The target is a bacterial 8-oxo-dGTP diphosphatase.

Target sequence: MVAAVAERDGRFLLCRRPAHKRHGGLWEFPGGKLEPGESPQDAARRELAEELGVEVLACGEALYAIEDPGSPFVIEFHRVAFAGEPVCLEHAALAWVDVLEMLRLELAPGDRRFAEVLRGEGL

Starting nanobody, numbered sequentially rather than by an antibody scheme: QVQLVESGGGLVQAGGSLRLSCAASGRTDGIDIMGWFRQAPGKEREFVAVVSTTDGSTDYAHSVKGRFTISRDNAKNTVYLQMNSLKPEDTAVYYCAVFELVGTIVTKAYWGQGTQVTVSS

A model of the two together, with the target as the first chain:
Amino acid sequence: MVAAVAERDGRFLLCRRPAHKRHGGLWEFPGGKLEPGESPQDAARRELAEELGVEVLACGEALYAIEDPGSPFVIEFHRVAFAGEPVCLEHAALAWVDVLEMLRLELAPGDRRFAEVLRGEGL
Amino acid sequence: QVQLVESGGGLVQAGGSLRLSCAASGRTDGIDIMGWFRQAPGKEREFVAVVSTTDGSTDYAHSVKGRFTISRDNAKNTVYLQMNSLKPEDTAVYYCAVFELVGTIVTKAYWGQGTQVTVSS
């Protein structure tokens, strides 16, 4: 799985899951599962276009990876640069938050671990 | 403003190579990303490759990875695309583009006029 890390002036793009989905109401970095044969970079481009209507122009290597204890999936956090203004095409809300504000959100577990790394409390 | 001059397109046999060049001029000190995009007839423009002007990191579309190499001139403001092992599906108009960022958000984009690449079987 890929999670996209977009930053503007020390603030990060977070998105709130729709209430009717699994973990609904929790905040996350936007992204999703890789399709067969898809790179994390191509997955980030596809997912952000579908979810937010933005064009990803650059996607870096993984900043951080976490294994989901209840899942066979590894979540990789990749820095992205994109064009366009994000809109909620699939999410309930979005926000640009600094790391302290991020930690006050109801984050999905993996996203909370990464937020702690961003604050410098790493693993 | 930024002006972009592309060159190096043309007709080539499948399996062949081409090198595209793009020279940026004007107010170029704000450029953070330089790259190449392409548009085949009847398709949307797609990402090909980019390079960061600050740390030199690169990114490639999956379809070209291992065949294409993006690079910059040390004198700056010129970006190249070395295209090897060309396939008929690489046929497109190739656009140079440069981007200015604030953080990870593109705030300005400049596009070249495009150069035709045709790969015959």

Nothing here has been measured, and all structures and effects on binding are a model's predictions.

The first design, p.Thr104Ser in the binder's CDR3, is predicted to strengthen binding. Thr104 forms backbone-to-backbone hydrogen bonds with target Glu7 and Phe82, and also bonds to the backbone of Glu7 and Val80. Serine keeps all of these, but rests against target Ala6 and Glu7, giving up threonine's packing with Arg79, Val80 and Ala81. Elsewhere, binder Arg45 gains a salt bridge to target Glu55, and binder Val106 meets target Ala81. Shedding a methyl group while keeping the hydroxyl may let the loop settle more comfortably against the target's strands. This design becomes the template.

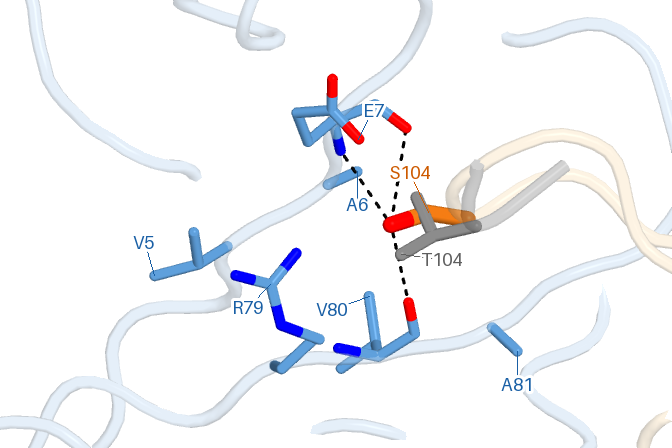
Binder p.Thr104Ser beside target Ala6, Glu7, Val80 and Ala81, with the old side chain in gray, the new one in orange and the target's residues in blue. Here and below, any dashes link polar atoms that lie close in one sampled model; only those that persist from model to model count as bonds in the text.

With p.Ser104Leu, the binder is expected to be much weaker, and the model finds no reliable way to dock it. Leucine has no hydroxyl and is considerably bulkier than serine. Where the two backbones come close enough to hydrogen-bond, there is probably little room for it. Ser104 stays.

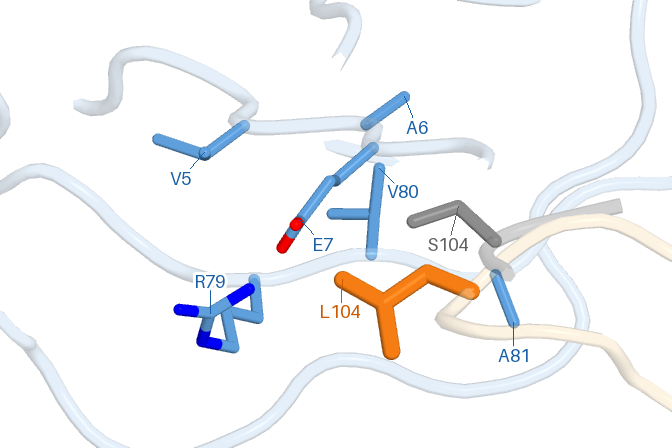
Binder p.Ser104Leu with target Ala6, Glu7, Val80 and Ala81.

The substitution p.Ile105Val leaves predicted binding about the same. Binder Ile105 lies against target Phe82 and Trp96, and the shorter valine keeps both while also touching Arg8. Binder Asp59 loses its packing with target Cys59, and binder Val106 its contact with target Ala81. Either branched hydrophobic residue seems to suit the aromatic patch, and the template is unchanged.

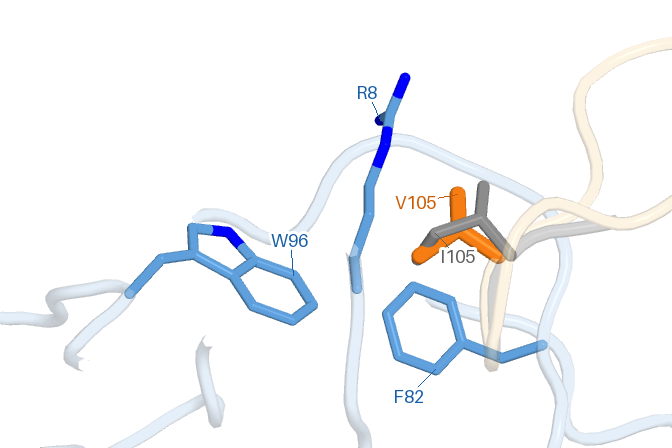
Binder p.Ile105Val with target Arg8, Phe82 and Trp96.

Combining p.Ser52Val and p.Val102Glu gives a design that comes out ahead in the prediction. In CDR2, Ser52 has no consistent partner, whereas valine just grazes target Ala58. In CDR3, Val102 leans on target Arg8, while its replacement glutamate sits near target Asp9, a normally unfavorable pairing of like charges. Binder Lys65 gains a salt bridge to target Asp42, but binder Arg45 loses its bridge to target Glu55, and binder Asp59 its hydrogen bond and packing with target Cys59. These mixed changes do not clearly explain the gain, and neither substitution can be credited alone. Both enter the template.

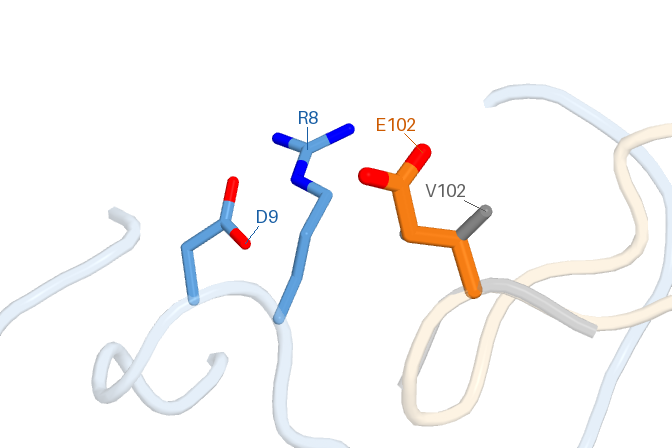
Binder p.Val102Glu with target Arg8 and Asp9.

Restoring threonine with p.Ser104Thr is predicted to weaken binding sharply, leaving no trustworthy pose. Threonine does dock in the starting nanobody, so it is not forbidden here. Perhaps the substitutions at 52 and 102 leave less room for its methyl group beside target Ala6 and Glu7. Serine is favored in both backgrounds and is retained.

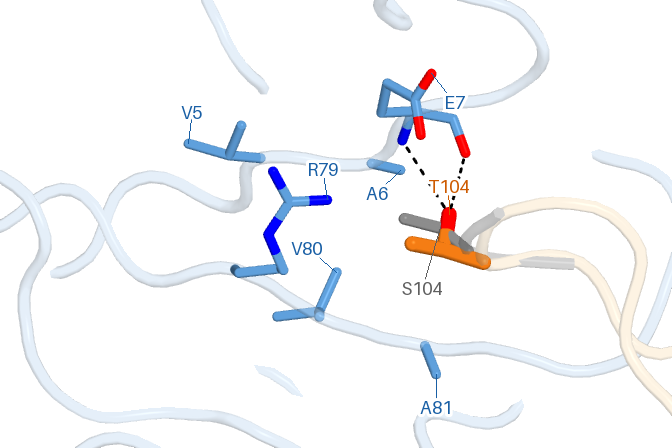
Binder p.Ser104Thr with target Ala6, Glu7, Val80 and Ala81.

A design carrying p.Leu101Phe and p.Ile105Phe falls far behind in the prediction, and its placement on the target is uncertain. In the template, Leu101 touches target Ala81, and Ile105 nestles against target Arg8, Phe82 and Trp96. Rigid rings may fit these sites poorly, though the effect could come from either or both. Neither is kept.

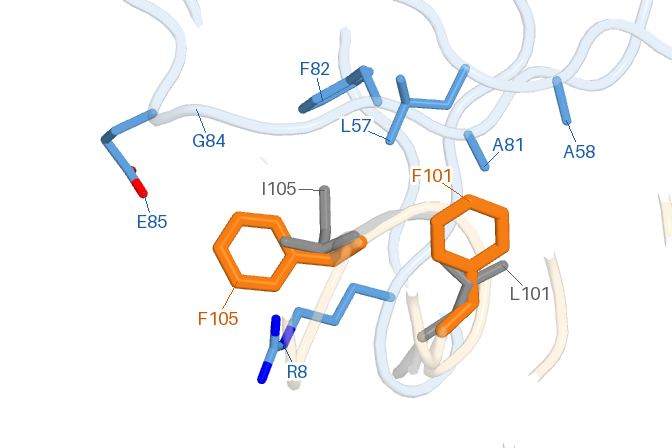
Binder p.Leu101Phe and p.Ile105Phe with target Arg8, Leu57, Ala81 and Phe82.

Next, p.Gly103Leu is expected to make a much weaker binder, again without a dependable pose. Gly103 only brushes target Glu7, so little direct contact is at stake. However, glycine can adopt backbone angles that other residues resist, and it may let CDR3 turn so that Ser104 lines up with the target. The template keeps it.

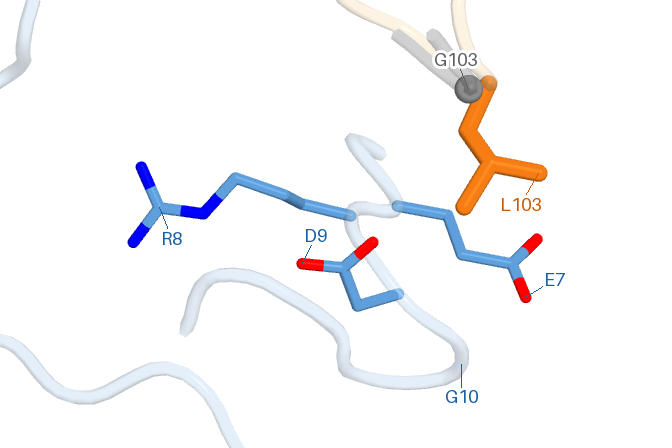
Binder p.Gly103Leu with target Glu7, Arg8 and Asp9.

The design with p.Ile105Asn comes out far behind in the prediction and cannot be placed with confidence. Asparagine is not far from isoleucine in size, but it offers a polar amide to target Phe82, Trp96 and Arg8. Burying that amide against aromatic rings would cost it its bonds to water, which suggests that this position needs hydrophobic character. Ile105 remains.

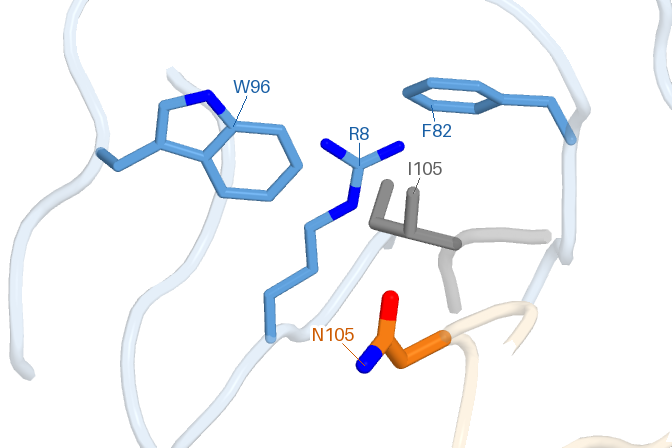
Binder p.Ile105Asn with target Arg8, Phe82 and Trp96.

In CDR2, p.Val50Phe is predicted to weaken binding greatly. Val50 makes glancing contact with target Leu57, while phenylalanine presses against Ala58. Meanwhile, binder Phe47 loses its packing with target Arg45. Binder Asp59 loses its contact with target Gln41 and its salt bridge to target Arg45, and ends up near the like-charged target Glu61. The ring appears to push this face of the nanobody away from the target's helix, so the substitution is dropped.

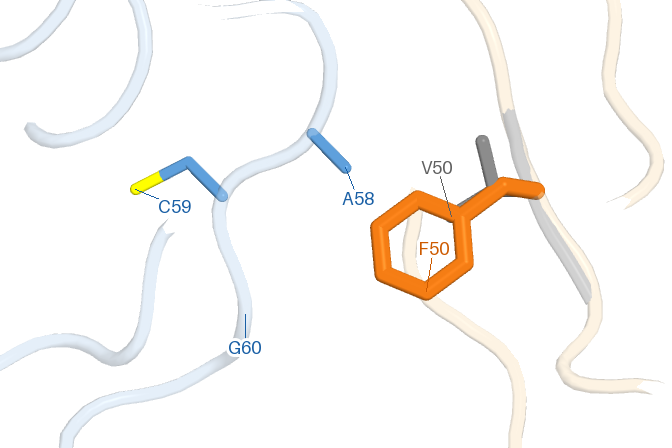
Binder p.Val50Phe with target Ala58, Cys59 and Gly60, the old binder being laid onto the new pose.

Together, p.Ile33Trp and p.Ser104Val yield what is expected to be a far weaker binder, with no credible docked arrangement. Ile33 in CDR1 lightly touches target Leu57, Ala58 and Ala81, where tryptophan would add considerable bulk. Valine removes the hydroxyl at 104 and adds a branch next to the backbone. This design cannot separate the two effects, and the template stands.

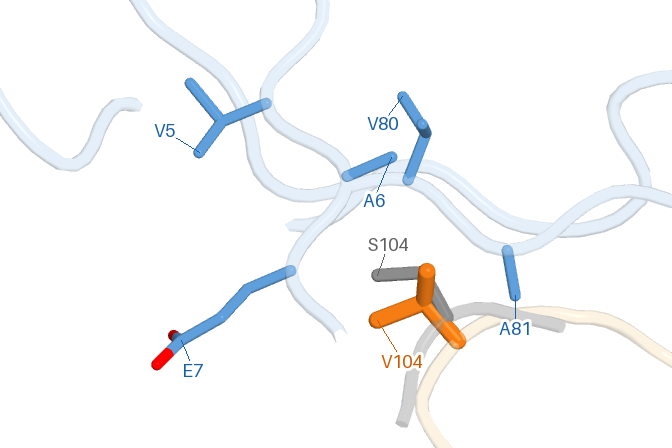
Binder p.Ser104Val with target Ala6, Glu7, Val80 and Ala81.

For p.Ser104Phe, the prediction is much weaker binding and an unresolved pose. Like leucine, phenylalanine probably cannot fit where serine tucks against target Ala6 and Glu7. Backbone hydrogen bonds such as those to target Glu7 and Phe82 are open to almost any residue in principle, but only if its side chain lets the chains approach. Serine stays.

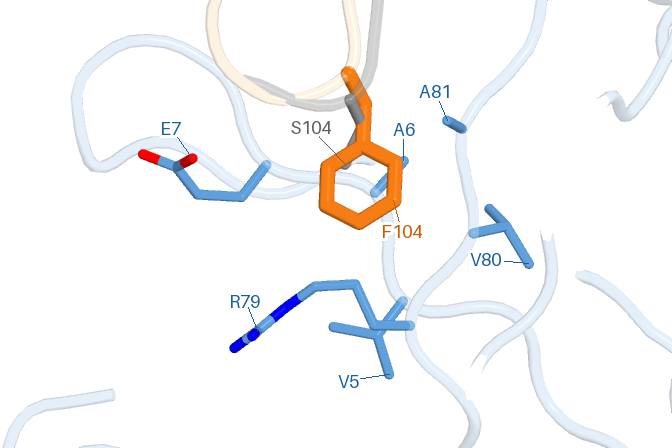
Binder p.Ser104Phe, laid onto the template's pose, with target Ala6, Glu7, Val80 and Ala81.

The p.Ile105Trp design comes out behind in the prediction, although it still docks. Tryptophan keeps isoleucine's contacts with target Arg8, Phe82 and Trp96 and extends to Ala6 and Glu7. A wider footprint is not necessarily a better fit, and the large ring may strain the neighboring backbone pairing. It is not carried forward.

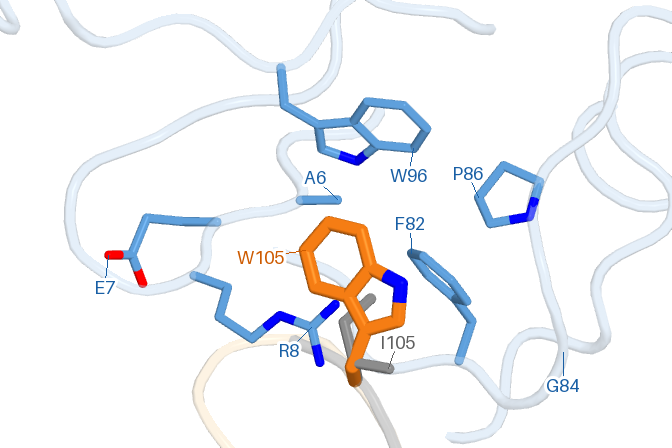
Binder p.Ile105Trp with target Ala6, Glu7, Arg8, Phe82 and Trp96.

Introducing p.Leu101Arg is predicted to weaken binding severely, and no convincing complex emerges. Leu101 covers target Ala81, whose methyl group offers nothing to offset a buried charge. A long, charged side chain is probably a poor match for this small nonpolar spot, and the template keeps leucine.

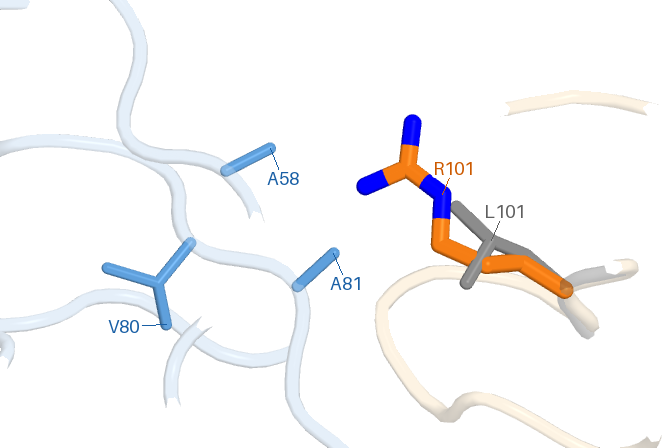
Binder p.Leu101Arg, laid onto the template's pose, with target Ala58, Val80 and Ala81.

With p.Phe99Pro, the design lands far behind in the prediction. Both the old and the new residue touch target Leu57, so the contacts alone do not explain the drop. Proline offers less surface and restricts the backbone, which may distort the base of CDR3. Phe99 is retained.

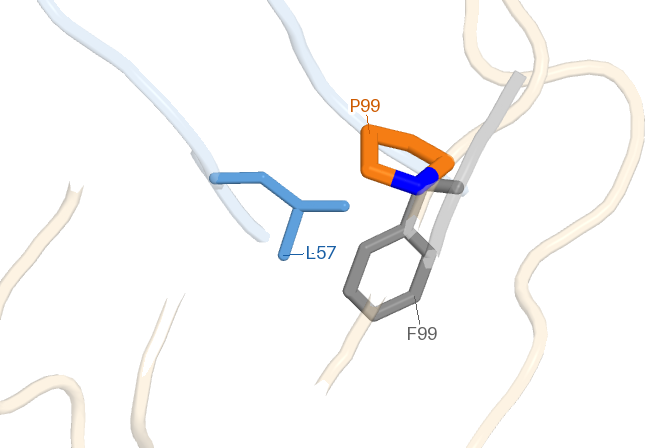
Binder p.Phe99Pro with target Leu57.

The substitution p.Val106Trp is expected to give a much weaker binder, one the model cannot seat reliably. Val106 pairs its backbone with target Phe82 and lies against Phe82 and Ala83. Valine favors an extended strand and takes up little space, whereas tryptophan may crowd the pairing. The template is unchanged.

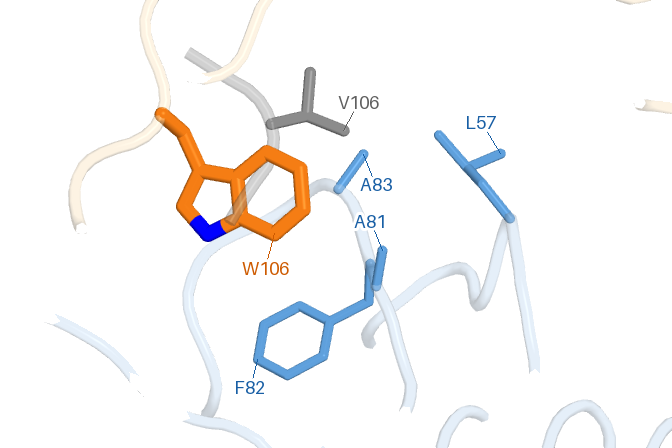
Binder p.Val106Trp, laid onto the template's pose, with target Leu57, Ala81, Phe82 and Ala83.

On its own, p.Ser104Val is predicted to weaken binding drastically, with no well-defined pose. It is therefore enough to account for the earlier result with p.Ile33Trp, whose own effect remains unknown. Valine has threonine's branched shape without the hydroxyl, so it probably both crowds target Ala6 and Glu7 and forfeits side-chain hydrogen bonding. Ser104 stays.

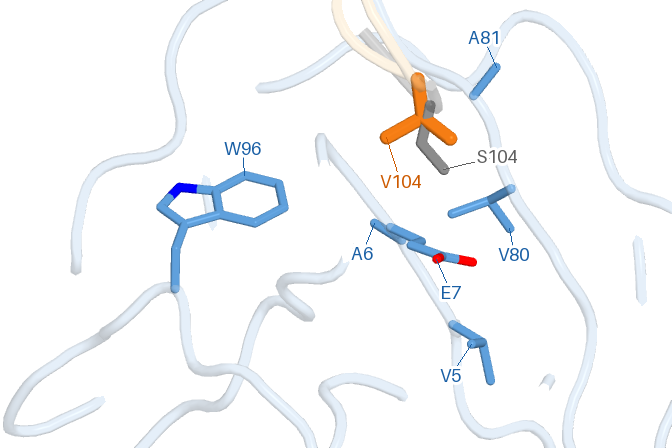
Binder p.Ser104Val with target Val5, Ala6, Glu7, Val80 and Ala81.

Pairing p.Ile33Leu with p.Gly103Tyr puts the design far behind in the prediction. Leucine settles against target Ala58, replacing isoleucine's light contacts with Leu57, Ala58 and Ala81. Tyrosine spreads across target Glu7, Arg8 and Asp9, where glycine only skims Glu7, and binder Lys65 loses its salt bridge to target Asp42. The result fits a need for glycine at 103, although the change at 33 may contribute. Neither is adopted.

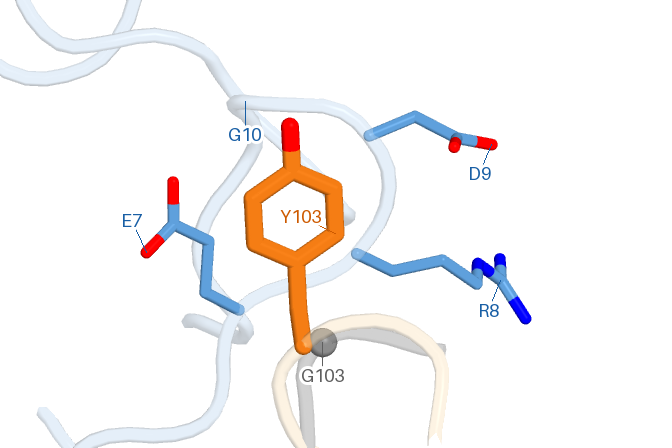
Binder p.Gly103Tyr with target Glu7, Arg8 and Asp9.

Applied to the current template, p.Ile105Val is expected to make a stronger binder. Valine touches target Arg8, Phe82 and Trp96 just as isoleucine does, so the contacts do not reveal why. The same substitution made no real difference before Val52 and Glu102 were present, suggesting that its value depends on its surroundings. It joins the template.

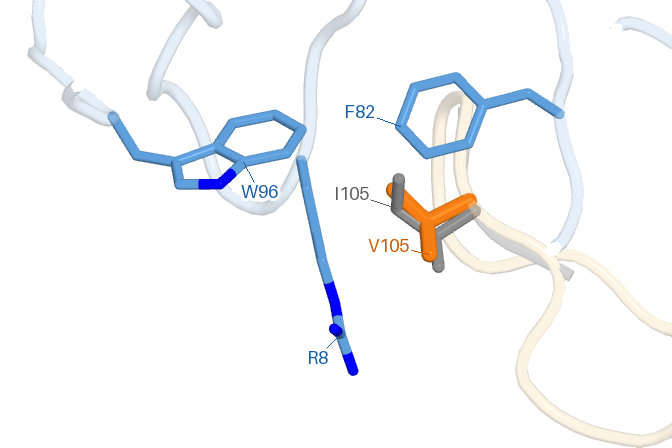
Binder p.Ile105Val in the Val52 and Glu102 background, with target Arg8, Phe82 and Trp96.

This last design is the best overall, carrying p.Ser52Val, p.Val102Glu, p.Thr104Ser and p.Ile105Val. It comes out far ahead of the starting nanobody in the prediction, though its modelled interface is only moderately certain.

Final sequence: QVQLVESGGGLVQAGGSLRLSCAASGRTDGIDIMGWFRQAPGKEREFVAVVVTTDGSTDYAHSVKGRFTISRDNAKNTVYLQMNSLKPEDTAVYYCAVFELEGSVVTKAYWGQGTQVTVSS

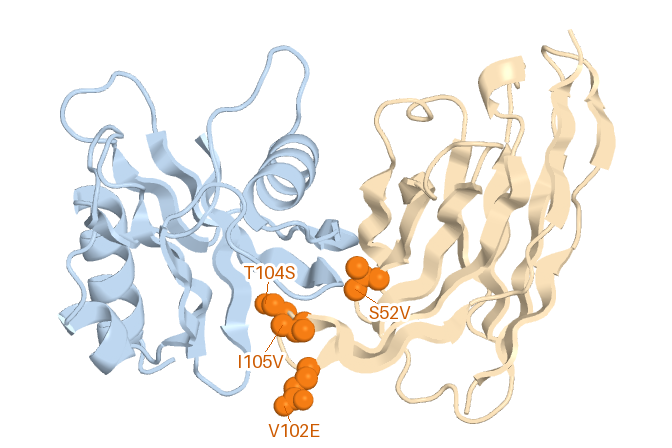
The whole final complex, with the target in pale blue, the binder in pale orange and the side chains that differ from the start as orange spheres.

Against this target, the predictions favor a CDR3 whose backbone pairs closely with target Glu7 and Phe82 through compact residues. That means glycine at binder position 103, serine at 104, a small branched hydrophobic residue at 105 against target Phe82 and Trp96, and valine at 106. Nonpolar support comes from binder Leu101 on target Ala81, and from binder Ile33, Phe37 and Phe99 around target Leu57.

The final model also has salt bridges from binder Asp59 to target Arg45, from binder Lys65 to target Asp42, and from binder Glu102 to target Arg8, although Asp59 and Glu102 each lie near a like charge as well. Binder Phe47 adds packing against target Arg45. The predictions argue against added bulk at binder positions 50 and 103 to 106, arginine at 101, a polar amide at 105 and proline at 99. They favor a snug fit along the target's strands over larger side chains that touch more of its surface.